Shaping a nanobody to a mixed surface on 15-hydroxyprostaglandin dehydrogenase

A surface that sets greasy side chains beside carboxylates and exposed backbone poses a chemical problem, since a binder must cover the first without stranding the others away from water. The site studied here, on a hemipteran 15-hydroxyprostaglandin dehydrogenase, was of this kind. All structures and changes in binding came from computation, not experiment.

Target sequence: MDLKGKVALVTGAAAGIGKAYCEELLKNGAKVSLCDINCQQGEQLVEQLCLKYGRDRALFCQCDVTDYNQFEESFEKTLAAFGNLDIVINNAGIFNDRFWELEVDVNLVS

Starting nanobody: DVQLQASGGGSVQAGGSLRLSCVASQNIVSTYAMGWYRQVPGSQRERVALIYKSLILYAGSVEGRFTISRDNAKNSIYLQMNNLKPEDSAVYYCRAFRFSSYWGQGTQVTVSS

Structure prediction before any mutation:
Amino acid sequence: MDLKGKVALVTGAAAGIGKAYCEELLKNGAKVSLCDINCQQGEQLVEQLCLKYGRDRALFCQCDVTDYNQFEESFEKTLAAFGNLDIVINNAGIFNDRFWELEVDVNLVS
Amino acid sequence: DVQLQASGGGSVQAGGSLRLSCVASQNIVSTYAMGWYRQVPGSQRERVALIYKSLILYAGSVEGRFTISRDNAKNSIYLQMNNLKPEDSAVYYCRAFRFSSYWGQGTQVTVSS
């Protein structure tokens, strides 16, 4: 799958399945905003990914996804840095979103 | 389920103006990113303008000529298109997105020389 020109935001991105999503998206040409509460692990991962895939291909957003303000700041930062957003992977498992539903749009695994 | 209705397309001579409107079926324009995208046959849709809270972005080719705006009370966004060029001819779509993405039906803009 070719994701060149696409922008993704991934929550819970610093480890585990979230990290795997970020790596696969980057392999396929996407730019990725990695959102996680764990700042140290997340910043370390973004540095590694940018070394591997290119300086402007990944961005870290410290985000407690249960805090709407932090999520909104991450969303805005992603738009400001990458100019668009095509894919959202909510890997963090939000259960108290004010919309009362979460939707995962994972084009990568299809 | 969010539905978006775009309107205001039409034919105009180069140098003219058009105003596109997009009304959402739900009260979302203050909380979702809202945008205008355009597509010519054989190409991908490209972002023309985007608004989210205080952030406003434009494609370089339309900056200074196009203005995106929103009216929260009418649950609508607009695209004022001034000094139109033949290169602006396309089907224009409005989009609302946050976790999911919702697209309006397109409205044709045709700019003749």

Numbering is sequential along each chain and follows no antibody scheme. The target offered a helix bearing Y68, F71, E72, F75, E76, L79 and A80, followed by a loop containing G83, N84 and L85. Below, mutated positions belong to the binder and their contact partners to the target. Each mutant was built on, and compared with, the best design so far.

The first mutant combined T31I, at a CDR1 position without steady contact, with L50Q in CDR2, where leucine lay against L79. Binding was predicted to weaken greatly, and no reliable pose emerged. A polar amide was probably a poor cover for L79.

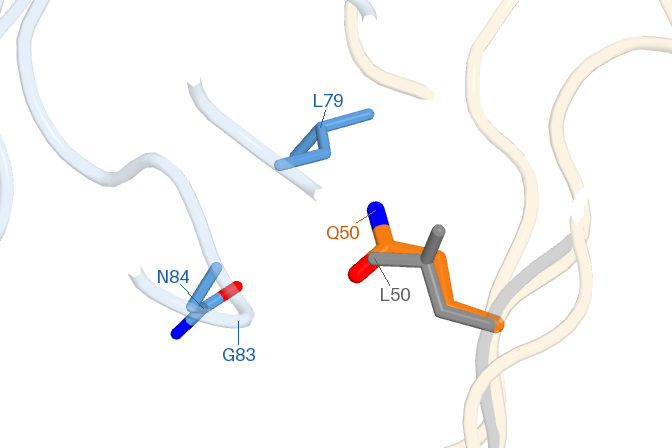
L50Q, overlaid on the earlier pose near L79, G83 and N84, with the old side chain gray, the new one orange and target residues blue. Each close-up shows one of several predicted models, with close polar atoms joined by dashes; the text follows the consensus of the predictions, so the two can differ.

L50N changed the same leucine, while K53H replaced a CDR2 lysine salt-bridged to E72. In the model, the pair appeared to compromise binding severely, leaving the pose uncertain. Asparagine again offered L79 a polar partner, and histidine, shorter and mostly neutral, was unlikely to sustain the bridge.

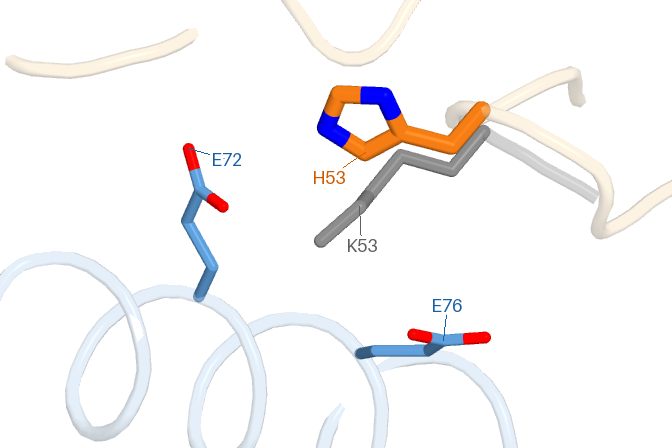
K53H, overlaid on the earlier pose near E72 and E76.

Y32I altered a CDR1 residue with no lasting contact, and L57H a CDR2 leucine resting on G83. The predicted effect was strongly unfavorable, with no dependable placement. A rigid ring may have fitted badly against the glycine backbone, or Y32 may have supported its own loop.

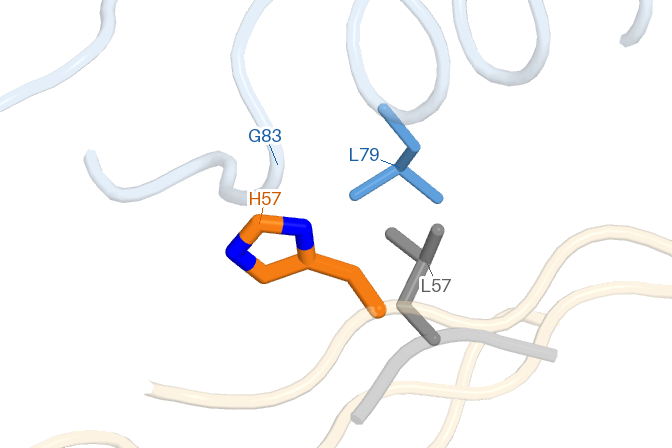
L57H beside L79 and G83.

S54Y enlarged a CDR2 serine that grazed E76, and R95L removed a CDR3 arginine hydrogen-bonded to N84 and the backbone of L85. This was a far worse binder by prediction, without a settled pose. Leucine could donate neither bond, a plausible cause, though the added tyrosine might also have crowded the helix.

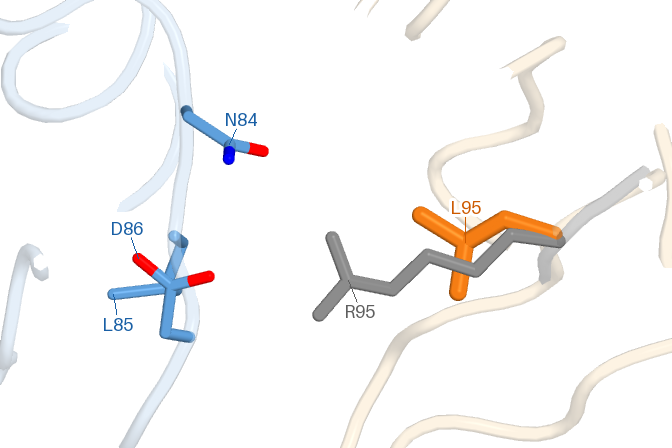
R95L, overlaid on the earlier pose near N84, L85 and D86.

K53R exchanged the lysine paired with E72, and F99V shrank a CDR3 phenylalanine lying on F71. The mutant was predicted to outperform the starting nanobody and became the best design so far. R53 formed a salt bridge with E76 and a hydrogen bond to the E72 backbone, while V99 touched F71 and V88. The broad guanidinium may have served two glutamates better than lysine could, but neither mutation was tested alone.

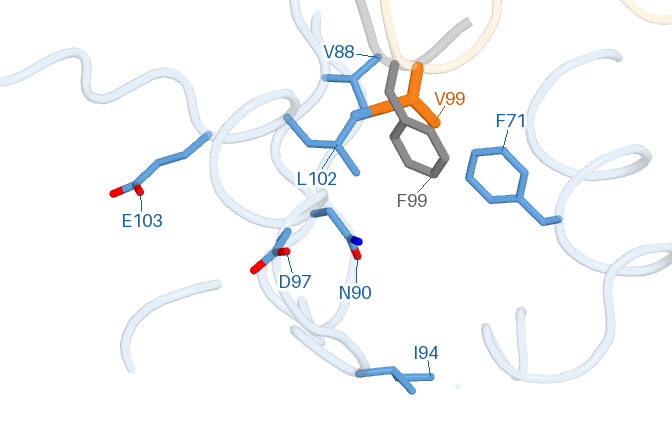
F99V amid F71, V88 and L102.

R95A removed the arginine bonded to N84 and L85, and R98K changed a CDR3 arginine that had initially paired with E72 but now only brushed F75, L85 and V88. The modelled binder held the target far less firmly and found no clear pose. Losing the hydrogen bonds of R95 seemed the likelier cause, since R98K conserved charge.

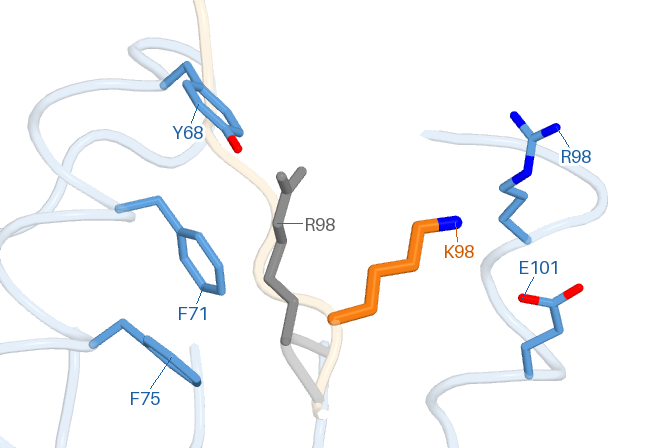
R98K, overlaid on the earlier pose near Y68, F71 and F75.

F97E replaced a CDR3 ring packed against F75 and L79, and S100M a CDR3 serine without a steady partner. Binding was expected to weaken sharply, and the complex could not be modelled reliably. Burying a carboxylate against those two hydrophobic residues was probably costly.

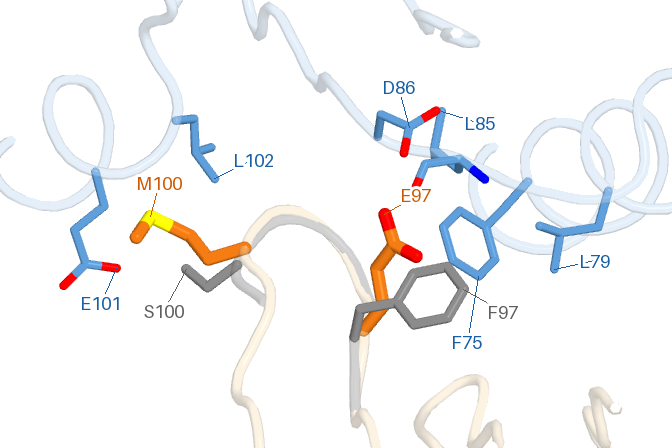
F97E and S100M, overlaid on the earlier pose near F75, L79, L85 and L102.

Y52M replaced a CDR2 tyrosine spanning F75, E76 and L79, while R95V replaced the arginine bonded to the target loop. Together they appeared to damage computed binding badly, and no convincing pose remained. Valine lacked side-chain donors, and methionine lacked the flat face that had covered the helix; either could have mattered.

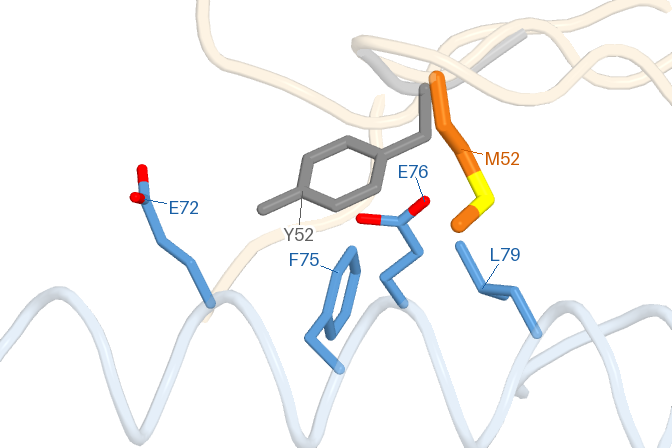
Y52M, overlaid on the earlier pose near E72, F75, E76 and L79.

A33N changed a CDR1 alanine that touched F75, and L57F the leucine on G83. The effect on predicted binding was very unfavorable, and the pose was uncertain. Both mutations added bulk at existing contacts, which suggested crowding, and asparagine also brought polarity to an aromatic ring.

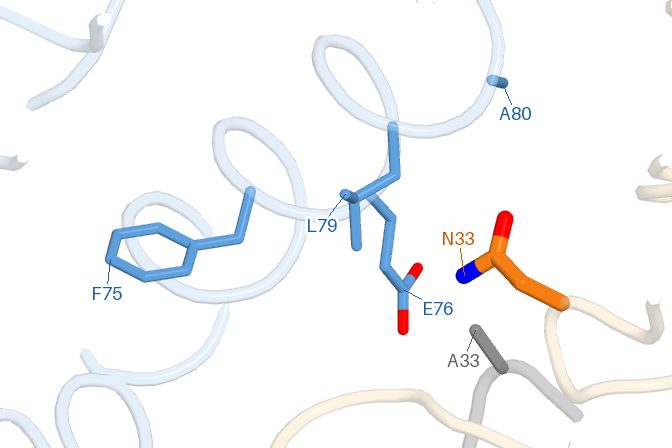
A33N beside F75, E76, L79 and A80.

R98K was next made alone, at the arginine that skimmed F75, L85 and V88. It gave a better predicted binder and was carried forward. K98 hydrogen-bonded to Y68, formed a salt bridge with E72 and packed on F75, perhaps because its slimmer chain fitted where the guanidinium had not. This also pointed to R95A as the damaging half of the earlier pair.

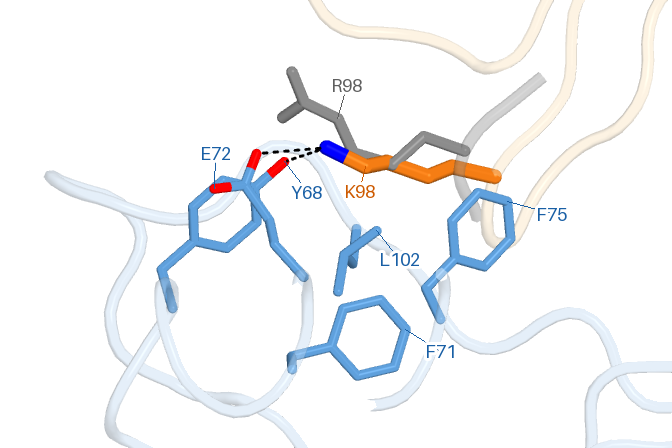
R98K among Y68, F71, E72 and F75.

L57Y replaced the leucine over G83, and R95S the arginine bonded to N84 and L85. The mutant was predicted to fall far short of the best design so far and lacked a trustworthy pose. Serine, though polar, was presumably too short to replace arginine, and tyrosine put another ring against the glycine.

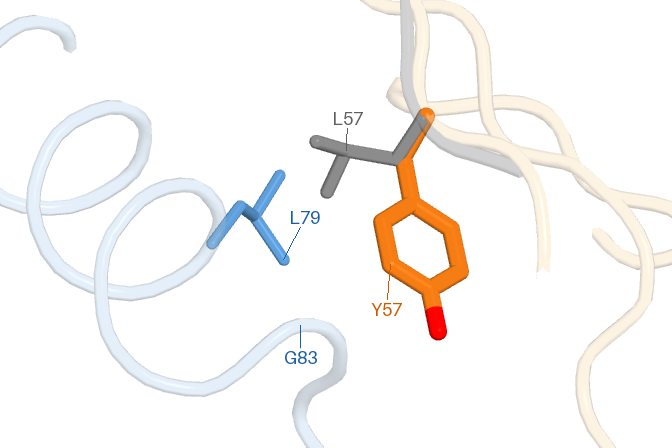
L57Y, overlaid on the earlier pose near L79 and G83.

L55F enlarged a CDR2 leucine seated on L79 and A80, and S100E charged the unpartnered serine. The binder was predicted to grip much less firmly, with no definite placement. The ring may have fitted the helix poorly, or the glutamate may have been repelled by this acidic surface.

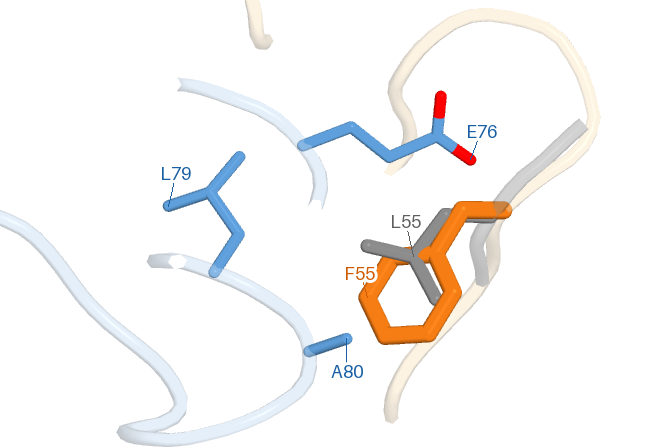
L55F, overlaid on the earlier pose near E76, L79 and A80.

Y52N shortened the tyrosine covering F75, E76 and L79, and S100D placed another acid at the free serine. The expectation was much weaker binding, and no credible pose was found. Asparagine probably left much of the hydrophobic patch uncovered, although the aspartate could have contributed.

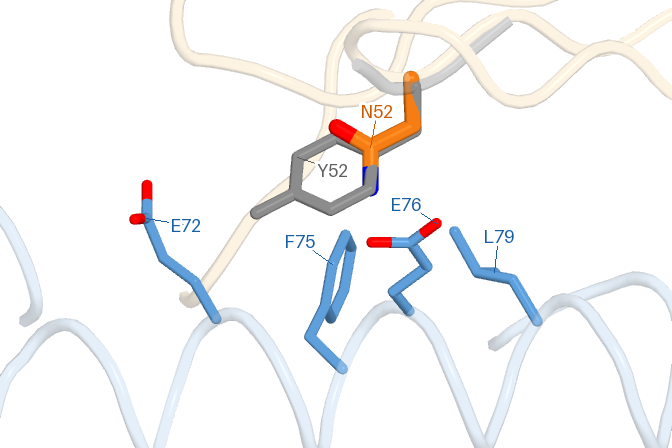
Y52N, overlaid on the earlier pose near E72, F75, E76 and L79.

T31S trimmed the unengaged CDR1 threonine, and L55A the leucine on L79 and A80. These appeared to impair modelled binding greatly, leaving the pose unresolved. Alanine likely fell short of the helix. Together with L55F, this suggested that position 55 needed a side chain of about leucine's size and shape.

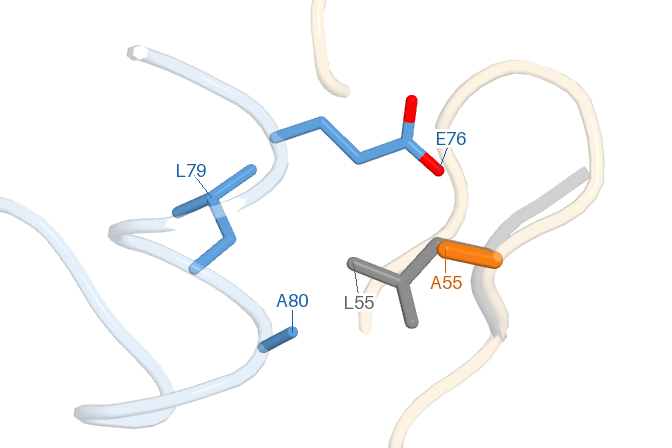
L55A, overlaid on the earlier pose near E76, L79 and A80.

T31D in CDR1 and S101N in CDR3 both changed residues without steady contacts. The predicted effect was favorable, and this became the best design so far. N101 packed on L102, and the binder's K98 and V99 gained packing against Y68, so CDR3 may have settled more closely. D31 sat near the like-charged E72, and its contacts explained no benefit; neither mutation was isolated.

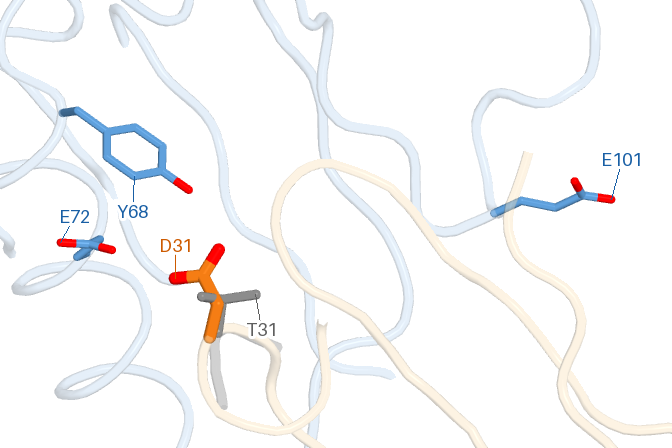
T31D near Y68, E72 and E101.

L55Y replaced the leucine on L79 and A80, and F97L a ring that now touched F75, L79, L85 and L102. The result was a much poorer predicted binder with no assured pose. Leucine kept position 97 hydrophobic but perhaps could not span four partners, while position 55 again received a bulky ring.

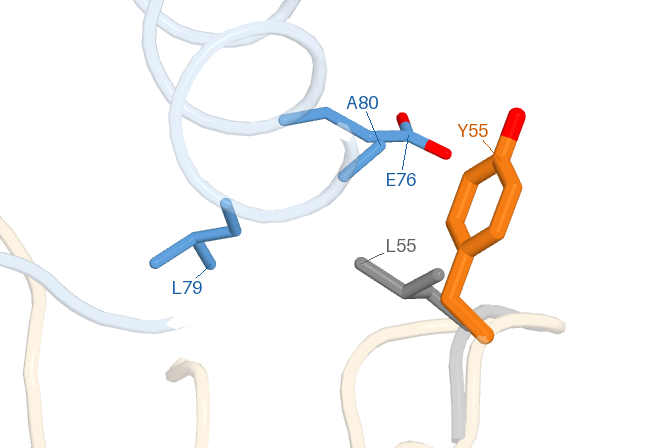
L55Y, overlaid on the earlier pose near E76, L79 and A80.

Y52E replaced the tyrosine across F75, E76 and L79, and R95L the arginine bonded to N84 and L85. By computation the mutant greatly underperformed the best design so far and could not be placed reliably. It probably combined repulsion from E76 with the loss of both packing and hydrogen bonds.

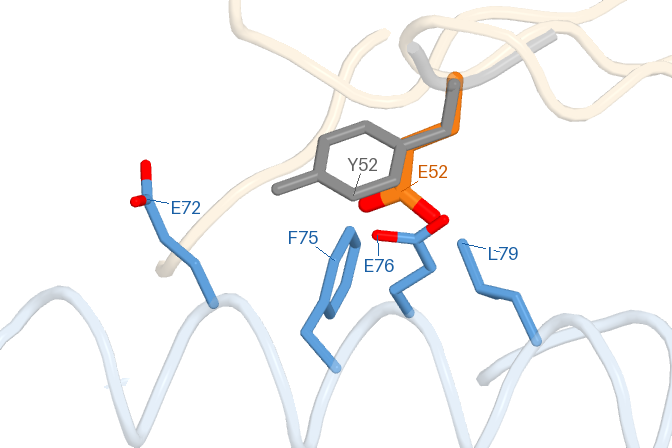
Y52E, overlaid on the earlier pose near E72, F75, E76 and L79.

Y52R changed the same tyrosine, and S100F the serine without contacts. The modelled binder held the target far less firmly. R52 formed salt bridges with E72 and E76 and packed on F75, and F100 touched E101. However, position 52 no longer reached L79, the binder's L55 lost A80, and its K98 lost packing on Y68. Extra salt bridges apparently did not repay the lost packing, though either mutation could have disturbed the fit.

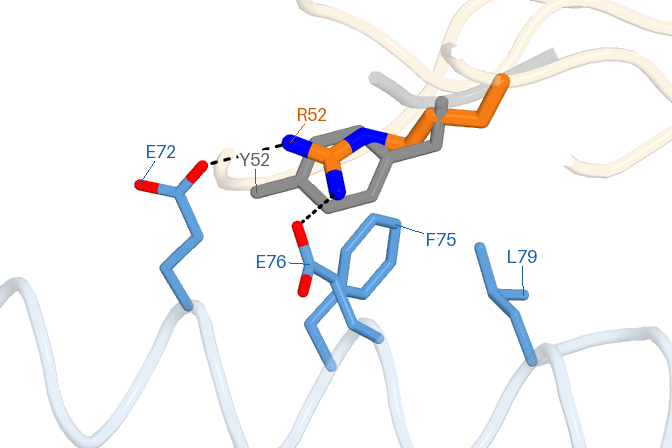
Y52R beside E72, F75, E76 and L79.

The best design overall carried T31D, K53R, R98K, F99V and S101N. It was predicted to bind far better than the starting nanobody, with a confidently modelled interface.

Final sequence: DVQLQASGGGSVQAGGSLRLSCVASQNIVSDYAMGWYRQVPGSQRERVALIYRSLILYAGSVEGRFTISRDNAKNSIYLQMNNLKPEDSAVYYCRAFKVSNYWGQGTQVTVSS

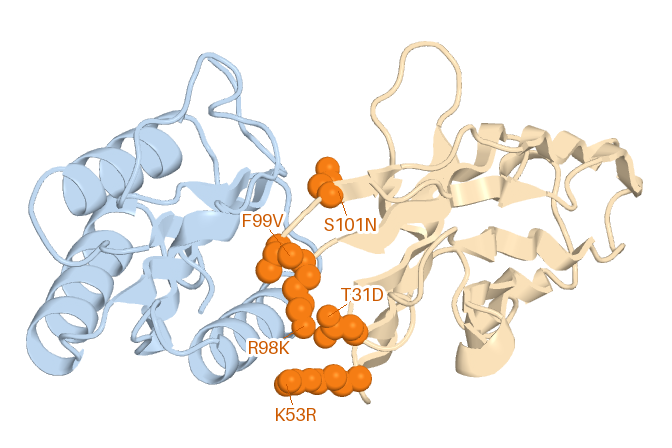
The final complex, with the target pale blue, the binder pale orange and the mutated side chains as orange spheres.

The predictions favored a hydrophobic core over the target's F75 and L79, built from aromatic rings at binder positions 52 and 97, a small alanine at 33 and leucines at 50 and 55, with L57 covering G83. At the target loop they favored a long hydrogen-bond donor, R95, which reached N84 and L85 while the binder's framework residues Y37 and R47 bonded to N84 and G83. The target's E72 and E76 were best met from the edge of the core, by arginine at binder position 53 and lysine at 98, with the binder's V99 and N101 extending contact to Y68 and L102.

The predictions disfavored replacing R95, putting polar or charged groups in the core, adding rings at 55 or 57, and shrinking 55 or 97. Because these mutations were all made in pairs, most individual preferences remained inferences. Overall, the models favored keeping the core and its loop hydrogen bonds intact while refining the rim.